Target, small ribosomal subunit protein mS25 (perhaps one domain of it): MPMKGRFPVRRTLQYLGQGGVVFKDAVKVMTVNYNTHGERGEGARKFVFFNVPQIQYRNPWVQIMLFKNMTPSPFLRFYLGA
Starting binder, an antibody Fv with a heavy-chain and a light-chain variable domain: VH: QVQLVQSGAEVKKPGSSVKVSCKASGGSFSYSAYSWVRQAPGQGLEWMGWIIPKFDMVNYAQKFQGRVIITADESSNTAYMELNSLKSEDTAVYYCAKNPQEDSGKLISLDHFALDIWGQGTMVTVSS VL: DIVLTQTPLSLPVSLGDQASISCRSSQSLPDYNGIPDPHWYLQKPGQSPKLLIYKVSNRASGVPDRFSGSGSGTDFTLKISRVEAEDLGVYFCSQSFITFVVTFGAGTKLELK

Modelled complex:
Amino acid sequence: MPMKGRFPVRRTLQYLGQGGVVFKDAVKVMTVNYNTHGERGEGARKFVFFNVPQIQYRNPWVQIMLFKNMTPSPFLRFYLGA
Amino acid sequence: QVQLVQSGAEVKKPGSSVKVSCKASGGSFSYSAYSWVRQAPGQGLEWMGWIIPKFDMVNYAQKFQGRVIITADESSNTAYMELNSLKSEDTAVYYCAKNPQEDSGKLISLDHFALDIWGQGTMVTVSS
Amino acid sequence: DIVLTQTPLSLPVSLGDQASISCRSSQSLPDYNGIPDPHWYLQKPGQSPKLLIYKVSNRASGVPDRFSGSGSGTDFTLKISRVEAEDLGVYFCSQSFITFVVTFGAGTKLELK
């Protein structure tokens, strides 16, 4: 289930603009593997809920891919272009 | 929209190997998950493994660990499944299948392993 | 691995009957803002499997509303309110949650009496 509809309408340009992460132009893809269940991995769940929307807002040229419940452990990867 | 077209039927001898191809058209190849599933005659479905081509993320069913190699070629939009040390019990139809993907253009999320798009299947017969 | 047990293995029906197919998981499937499994497929004779229902109760695109899925914990059900000839074939449930390994039930053949 995507996170659509879990962001309040009032979680707004002000909130989105507060993100501190700005990638260099060479970063093309960020992938996030995380699990919606289990005690371990809560940090990754919070990252997806709170930080990914801000990263997407500040880095619109970056394709973001979320992989939910597909691997035992959460992780991030970054892919660069020429 | 998305179609998966597999290579043709093969007849193999015990002890040999087979490599089945699955060419994807329409939609994103590199970021989707592709599974291989087999079905012996008159039997149920048996998952073998999946790959996400861009990230070289592979997961194999334990039954096939050590005998199966799943790969992909982004330049040809083709996934491959190679099964080694074939036995008569490996006679089956081999399917490739992919997960559904929302094409938002900014955020892509996969949250289940349902197999939405299936290839036509490739019959592999192992006989002496 | 999680084992999925389908019952019945064969379900003879007349057209227009209601049909109910069970899929029981060997472990409880947790619910974190929705249950991630199981999914249901129909394989008609001579065809590839086709997705019908994903995440317990969501119909795939183009699937008629006579198909419904339900369940929680270990017990899941696919129902067909009025069986039509195009519904005949073998139904499979599947899951991948917890183990990250896909498993299928053995299948239920829906066939004419």
């Amino acid at each position: 289930m995507p996170m659509k509809g879990r962001f309040p309408v009032r979680r707004t340009l002000q909130y989105l603009g507060q993100g501190g992460v700005v990638f260099k132009d060479a970063v093309k893809v960020m992938t996030v593997n995380y699990n919606t269940h289990g005690e371990r991995g809560e940090g990754a769940r919070k990252f997806v809920f709170f930080n990914v929307p801000q990263i997407q807002y500040r880095n619109p040229w970056v394709q973001i891919m979320l992989f939910k419940n597909m691997t035992p452990s959460p992780f991030l990867r970054f892919y660069l272009g020429a | 929209q998305v179609q998966l077209v597999q290579s043709g039927a093969e007849v193999k001898k015990p002890g040999s190997s087979v490599k089945v191809s699955c060419k994807a058209s329409g939609g994103s190849f590199s970021y989707s998950a592709y599974s291989w599933v087999r079905q012996a005659p008159g039997q149920g479905l048996e998952w073998m493994g999946w790959i996400i081509p861009k990230f070289d993320m592979v997961n194999y069913a334990q039954k096939f660990q050590g005998r199966v190699i799943i790969t992909a070629d982004e330049s040809s939009n083709t996934a491959y499944m190679e099964l080694n040390s074939l036995k008569s019990e490996d006679t089956a139809v081999y399917y490739c299948a992919k997960n559904p993907q929302e094409d938002s253009g900014k955020l892509i999320s996969l949250d289940h392993f349902a197999l939405d798009i299936w290839g036509q299947g490739t019959m592999v017969t192992v006989s002496s | 691995d999680i084992v999925l047990t389908q019952t019945p293995l064969s379900l003879p029906v007349s057209l227009g009957d209601q049909a109910s197919i069970s899929c029981r998981s060997s472990q409880s499937l947790p619910d974190y803002n929705g249950i991630p499994d199981p999914h249901w497929y129909l394989q008609k004779p001579g065809q590839s499997p086709k997705l019908l229902i994903y995440k317990v109760s969501n119909r795939a695109s183009g699937v008629p509303d006579r198909f419904s899925g339900s369940g929680s914990g270990t017990d899941f059900t696919l129902k067909i309110s009025r069986v039509e000839a195009e519904d005949l074939g073998v139904y499979f449930c599947s899951q991948s949650f917890i183990t990250f390994v896909v498993t299928f039930g053995a299948g239920t053949k829906l066939e004419l009496k």

The site on mS25 centers on a strand, Q63 to K68, whose exposed side chains are mostly greasy: I64, M65, L66 and F67, with K68 adding a positive charge. Around it lie V29, T31 and Y79 from other strands, and the loop residues T36, H37, N69, M70, T71 and P72.

In the starting binder, heavy-chain CDR-H3 runs along that strand. K106, I108 and L110 pair with it backbone to backbone, while L107, I108, L110 and F113 add greasy contacts and D111 forms a salt bridge with K68. Heavy-chain Y31, I52 and F55 cover M65, F67 and their neighbors. Light-chain Y32, F97 and F100 cover the loops. Binder residues are numbered sequentially along each chain.

Every structure and every binding effect here comes from computation; none has been measured. Each trial edits the parent, meaning the best design so far.

## Trial 1: heavy-chain K106→R, light-chain Y32→G

Problem: One edit is in CDR-H3, the other in CDR-L1. Do K106→R and Y32→G together make this binder stickier to the target?

Solution: No, it is predicted to be less sticky, and the parent stays. In the parent, K106 bonds through its backbone to target Q63 and I64, and Y32 lies against T36 and H37. The model places neither new residue reliably. Glycine has no side chain to cover the loop, which may contribute, but the pair cannot be separated here.

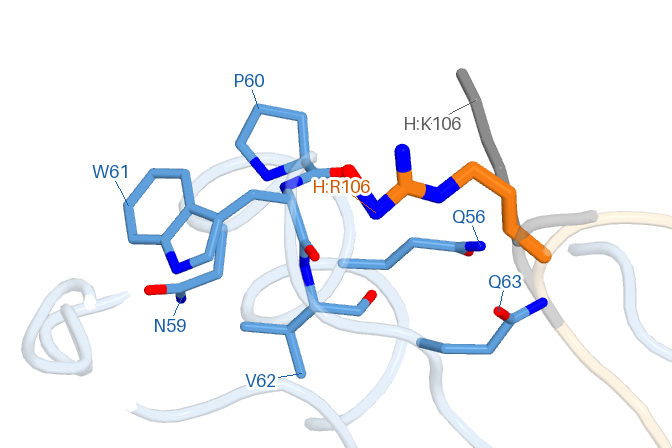
Close-up of heavy-chain K106→R near target Q56, N59, P60, W61, V62 and Q63, with the old side chain gray, the new one orange and the target's residues blue. Each close-up shows one of several predicted models, with close polar atoms joined by dashes; the discussion ignores those that don't recur across predictions.

## Trial 2: heavy-chain Y31→Q, heavy-chain E102→Q

Problem: Y31 is in CDR-H1 and E102 in CDR-H3. Is the effect of Y31→Q with E102→Q on affinity positive, negative, or null?

Solution: Negative, by prediction; the parent is kept. Y31 rests on target M65, whereas E102 has no lasting contact to lose. Neither glutamine is placed with confidence. Glutamine is polar and has no aromatic ring, so it is probably a poorer partner for greasy M65, though the result belongs to both edits.

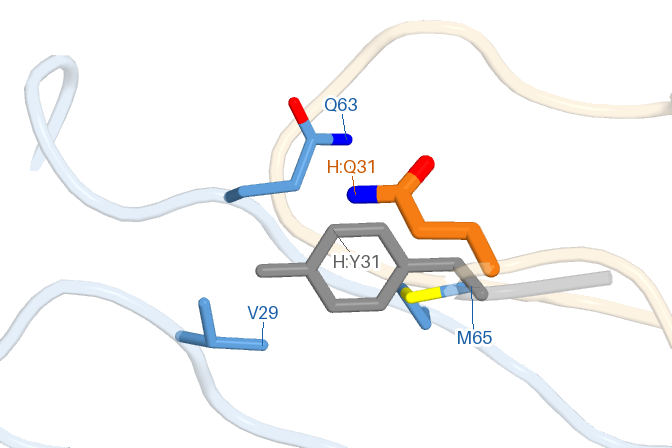
Close-up of heavy-chain Y31→Q, laid onto the earlier design's pose, near target V29, Q63 and M65.

## Trial 3: heavy-chain K106→R

Problem: This edit from the first trial now stands alone. Does K106→R reduce binding to the target?

Solution: Yes, it is expected to reduce it, and the parent remains. K106 holds target Q63 and I64 through its backbone, and the model cannot settle where R106 goes. The positive charge is the same in both, so charge is unlikely to be the reason. Arginine's bulkier head may fit less well beside the strand.

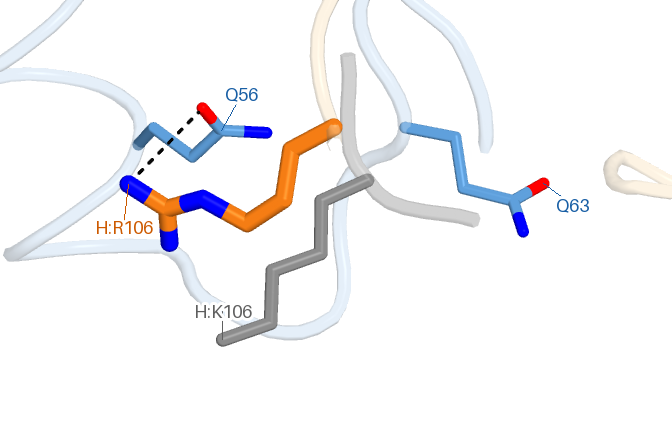
Close-up of heavy-chain K106→R near target Q56 and Q63.

## Trial 4: heavy-chain Y31→H

Problem: The CDR-H1 tyrosine changes alone, to another ring. Does Y31→H make this binder stickier to the target?

Solution: No, less sticky, according to the model, so the parent is unchanged. Y31 sits against target M65, and H31 has no dependable position. Histidine keeps a ring, but a smaller and more polar one, which likely suits a greasy methionine less.

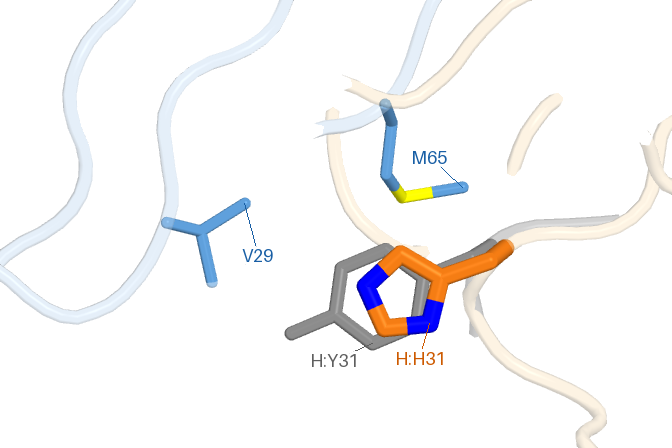
Close-up of heavy-chain Y31→H, laid onto the earlier design's pose, near target V29 and M65.

## Trial 5: heavy-chain L110→F

Problem: L110 lies in the stretch of CDR-H3 that pairs with the target strand. Is the effect of L110→F on affinity positive, negative, or null?

Solution: Negative, as computed, and the parent stays. L110 pairs backbone to backbone with target L66 and K68 while its side chain covers F67. F110 is not placed with confidence. Phenylalanine is just as greasy but larger, so size is the likelier difficulty.

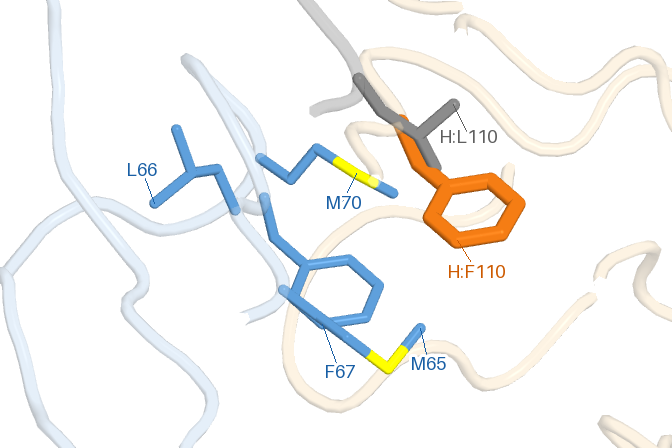
Close-up of heavy-chain L110→F near target M65, L66, F67 and M70.

## Trial 6: heavy-chain E102→W, light-chain P30→N

Problem: Neither CDR-H3 E102 nor CDR-L1 P30 has a steady partner on the target. Do E102→W and P30→N reduce binding to the target?

Solution: No, binding is predicted to hold, and the parent is kept. W102 only grazes target M65, and N30 finds nothing lasting. A large aromatic side chain seems to add little if it does not settle against the surface.

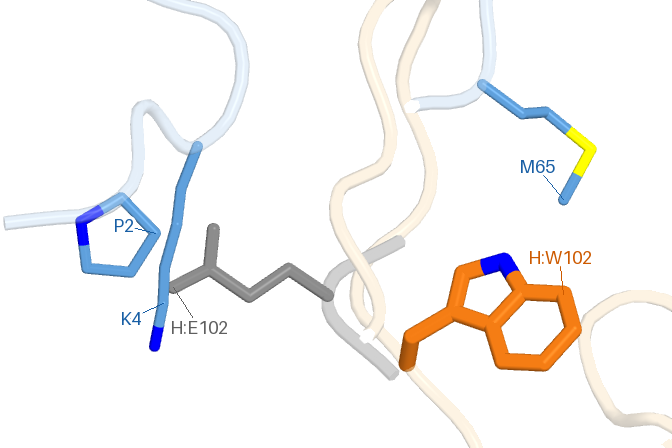
Close-up of heavy-chain E102→W near target P2, K4 and M65.

## Trial 7: heavy-chain F55→L, heavy-chain S109→T

Problem: F55 is in CDR-H2 and S109 in CDR-H3. Do F55→L and S109→T make this binder stickier to the target?

Solution: Yes, stickier, by prediction, and both edits carry forward into a new parent. F55 touches target T31, M65, F67 and Y79, while L55 keeps only V29. S109 has a marginal contact with L66 and K68; T109 rests firmly on L66, perhaps helped by its extra methyl group. The binder also shifts on the target. The contacts do not fully explain the gain, and neither edit can claim it.

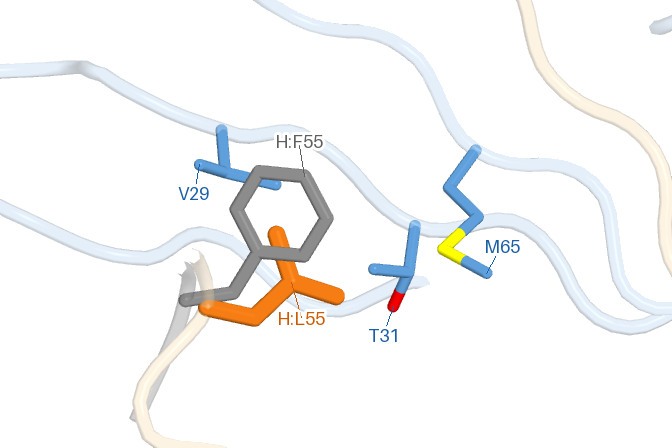
Close-up of heavy-chain F55→L, with the old binder laid onto the new pose, near target V29, T31 and M65.

## Trial 8: heavy-chain Y31→F, light-chain Y32→G

Problem: In the shifted parent, Y31 lies against target Q63 and light-chain Y32 against H37. Is the effect of Y31→F with Y32→G on affinity positive, negative, or null?

Solution: Positive, the model predicts, and both edits join the parent. F31 keeps the contact with Q63, while G32 gives up the one with H37. Phenylalanine is tyrosine without the hydroxyl, so that group is probably not needed here. The lost light-chain contact does not explain a gain, and the two edits are not tested apart.

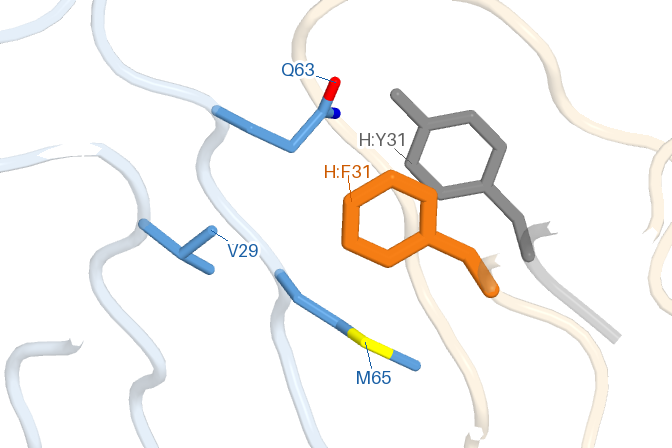
Close-up of heavy-chain Y31→F near target V29, Q63 and M65.

## Trial 9: light-chain G34→T

Problem: G34 is in CDR-L1, close to the target's loops. Does G34→T reduce binding to the target?

Solution: No, binding is expected to hold, and the parent stays. G34 has a backbone hydrogen bond to target N69; T34 loses it and makes only a faint contact with H37. Elsewhere, heavy-chain M57 gains a contact with F67, which may offset the loss.

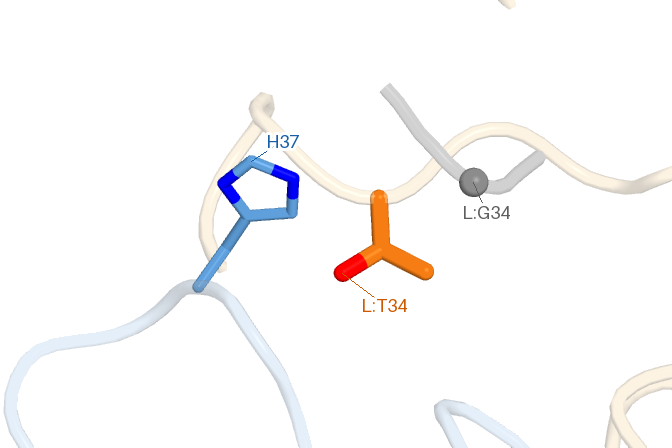
Close-up of light-chain G34→T, with the old binder laid onto the new pose, near target H37.

## Trial 10: light-chain D31→Y, light-chain F97→Y

Problem: D31 is in CDR-L1 and F97 in CDR-L3. Do D31→Y and F97→Y make this binder stickier to the target?

Solution: No, about equally sticky in the prediction, so the parent is unchanged. Residue 31 has no steady contact before or after. F97 lies against target T71 and P72, while Y97 makes slight contact with N69 and M70 instead. The added hydroxyl appears to bring no net advantage at this edge.

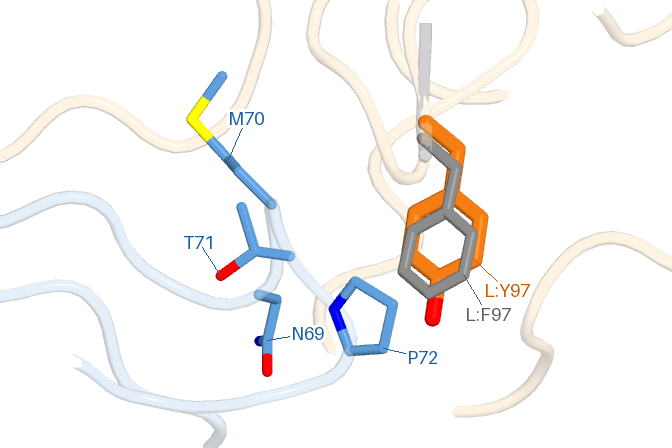
Close-up of light-chain F97→Y near target N69, M70, T71 and P72.

## Trial 11: heavy-chain I108→V, heavy-chain T109→V

Problem: These neighbors sit in the middle of CDR-H3. Is the effect of I108→V with T109→V on affinity positive, negative, or null?

Solution: Negative, as modelled, and the parent remains. Yet the listed contacts survive: V108 still pairs with target I64 and L66 and touches M65, and V109 still rests on L66. The contacts therefore do not explain the drop. Valine is slightly smaller than isoleucine, so thinner filling at 108 is one possibility.

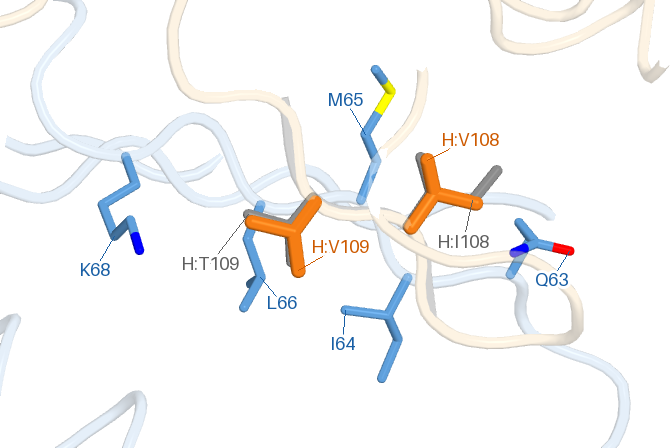
Close-up of heavy-chain I108→V and T109→V near target Q63, I64, M65, L66 and K68.

## Trial 12: heavy-chain F113→Y

Problem: F113, late in CDR-H3, lies against target M70. Does F113→Y reduce binding to the target?

Solution: No, binding holds in the prediction, and the parent is kept. Y113 trades M70 for N69, gaining a hydrogen bond there, as a polar hydroxyl can. The binder shifts: heavy-chain I52 reaches M70 and K54 reaches Y79, while L55 loses V29, L110 loses M65 and light-chain F97 loses P72. Gains and losses seem to cancel.

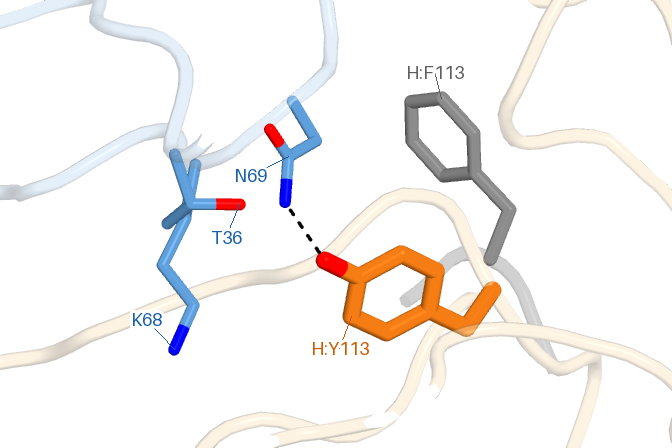
Close-up of heavy-chain F113→Y, with the old binder laid onto the new pose, near target T36, K68 and N69.

## Trial 13: light-chain D31→G

Problem: CDR-L1 D31 changes alone, to the smallest residue. Does D31→G make this binder stickier to the target?

Solution: No, about equally sticky, the model suggests, and the parent stays. Neither D31 nor G31 has a lasting contact, so there is little to lose. Small gains appear elsewhere, heavy-chain L55 on target T31 and light-chain F97 on N69, without a clear benefit.

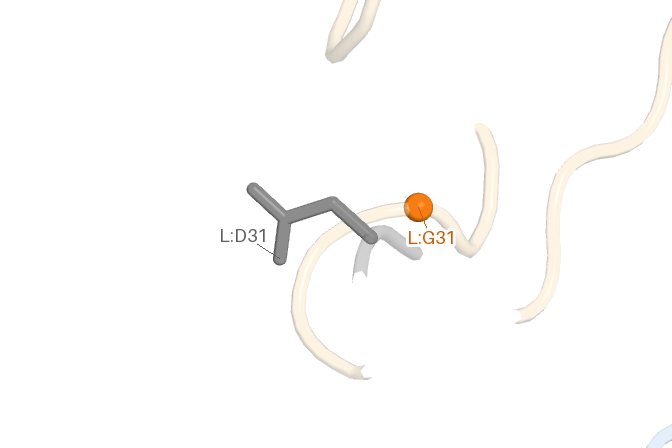
Close-up of light-chain D31→G, where no target residue is close enough to be drawn.

## Trial 14: heavy-chain L55→W, heavy-chain K106→H

Problem: L55 now touches target V29 and Y79, and K106 holds Q63 and I64 through its backbone. Is the effect of L55→W with K106→H on affinity positive, negative, or null?

Solution: Negative, and by a large predicted margin; the parent is unchanged. Neither W55 nor H106 gets a trustworthy position. Tryptophan is much bulkier than leucine and may crowd the site, but the share of each edit is unknown.

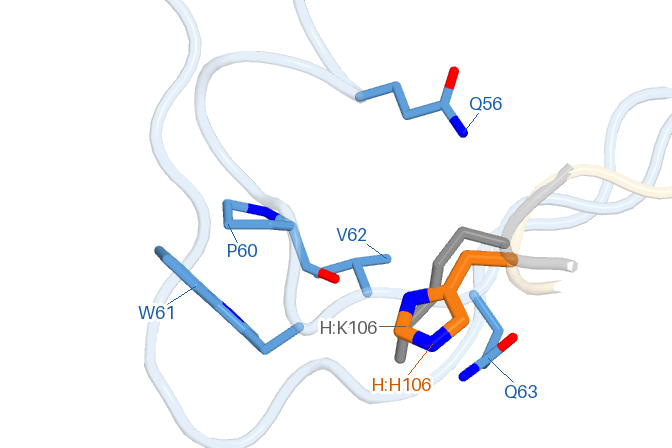
Close-up of heavy-chain K106→H near target Q56, P60, W61, V62 and Q63.

## Trial 15: heavy-chain D111→V, light-chain P30→K

Problem: D111 in CDR-H3 faces target K68, and P30 in CDR-L1 sits at the margin by H37. Do D111→V and P30→K reduce binding to the target?

Solution: Yes, they are predicted to reduce it greatly, and the parent remains. V111 still touches K68 but has no negative charge to match the lysine's positive one, a likely part of the loss. K30 loses the faint contact with H37, and light-chain F97 lets go of P72. The edits are not separated.

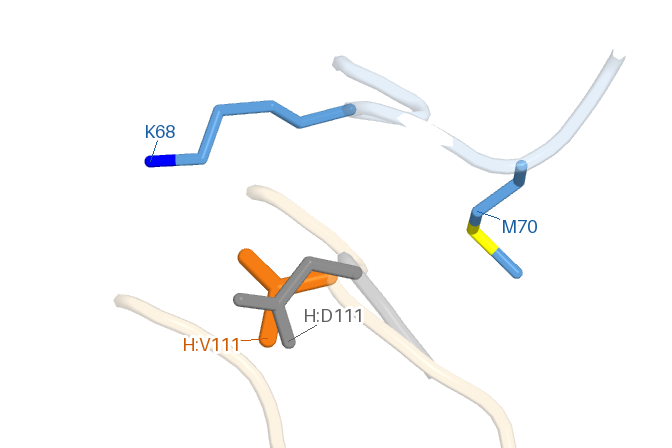
Close-up of heavy-chain D111→V near target K68 and M70.

## Trial 16: heavy-chain I108→F

Problem: I108 pairs with target I64 and L66 and covers M65. Does I108→F make this binder stickier to the target?

Solution: No, less sticky, by prediction, so the parent is kept. F108 keeps the backbone bond to L66 but loses the one to I64 and the contact with M65. Nearby, G105 loses its backbone bond to Q63, though M57 gains F67. The larger ring probably disturbs the pairing.

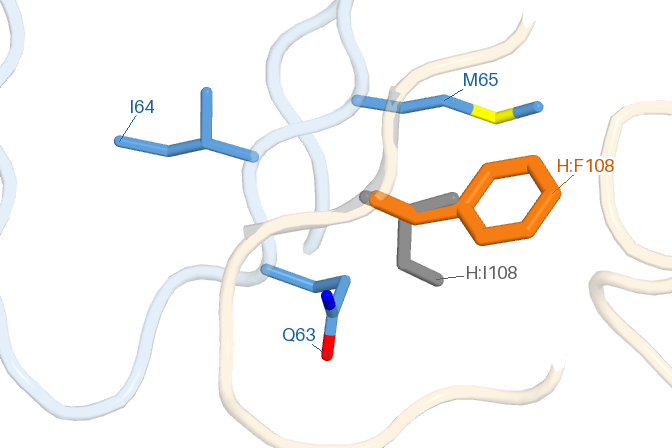
Close-up of heavy-chain I108→F near target Q63, I64 and M65.

## Trial 17: heavy-chain L110→I

Problem: L110 pairs with target L66 and K68 and covers M65 and F67. Is the effect of L110→I on affinity positive, negative, or null?

Solution: Positive, the model predicts, and the edit enters the parent. I110 keeps both backbone partners and F67, exchanging M65 for M70. With a shift of the binder, I52 also reaches M70 and K54 reaches Y79, while contacts to V29, Q63 and P72 are lost. Isoleucine matches leucine in size and greasiness, so its different branching may be what fits better.

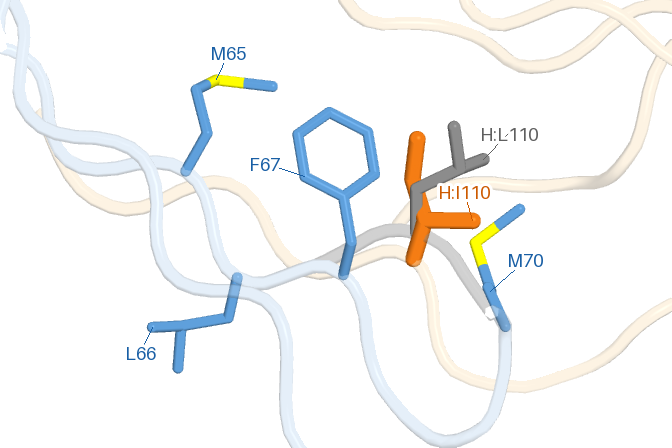
Close-up of heavy-chain L110→I near target M65, L66, F67 and M70.

## The best design

The last parent is the overall best, predicted to bind far better than the start. It carries heavy-chain Y31→F, F55→L, S109→T and L110→I, and light-chain Y32→G. Its modelled interface is only moderately certain.

Final binder: VH: QVQLVQSGAEVKKPGSSVKVSCKASGGSFSFSAYSWVRQAPGQGLEWMGWIIPKLDMVNYAQKFQGRVIITADESSNTAYMELNSLKSEDTAVYYCAKNPQEDSGKLITIDHFALDIWGQGTMVTVSS VL: DIVLTQTPLSLPVSLGDQASISCRSSQSLPDGNGIPDPHWYLQKPGQSPKLLIYKVSNRASGVPDRFSGSGSGTDFTLKISRVEAEDLGVYFCSQSFITFVVTFGAGTKLELK

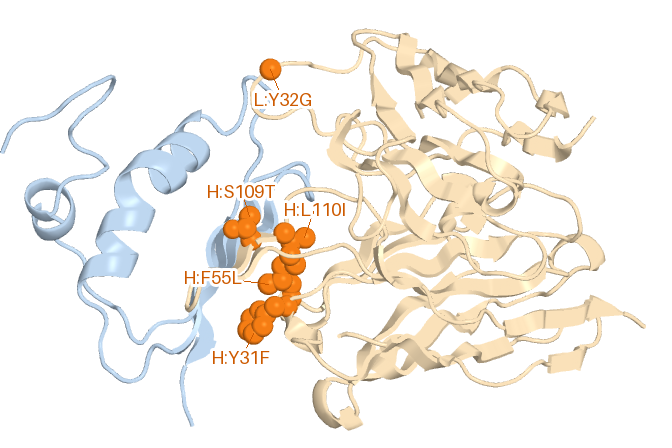
The whole final complex, with the target pale blue, the binder pale orange and the side chains that differ from the start shown as orange spheres.

## What this target wants from a binder

The predictions favor a heavy-chain CDR-H3 that pairs with the target strand from I64 to K68. Position 106 favors lysine: arginine alone does worse, and histidine fares badly in company. Position 108 favors isoleucine, since phenylalanine does worse alone and valine does worse alongside a second edit. Position 110 wants a greasy side chain of modest size, with isoleucine ahead of leucine and phenylalanine behind. Position 111 probably wants a negative charge for K68, though its one test is shared.

Around that core, heavy-chain position 31 favors an aromatic, greasy side chain over glutamine or histidine, and position 55 seems to suit leucine better than a bulky ring, with the doubt that every edit there has a partner. Position 113 accepts phenylalanine or tyrosine. On the light chain, F97 and F100 cover the loop around N69 to P72, position 31 is tolerant, and position 32 can apparently be glycine. What to avoid is bulk along the paired strand and, more tentatively, losing the charge that faces K68.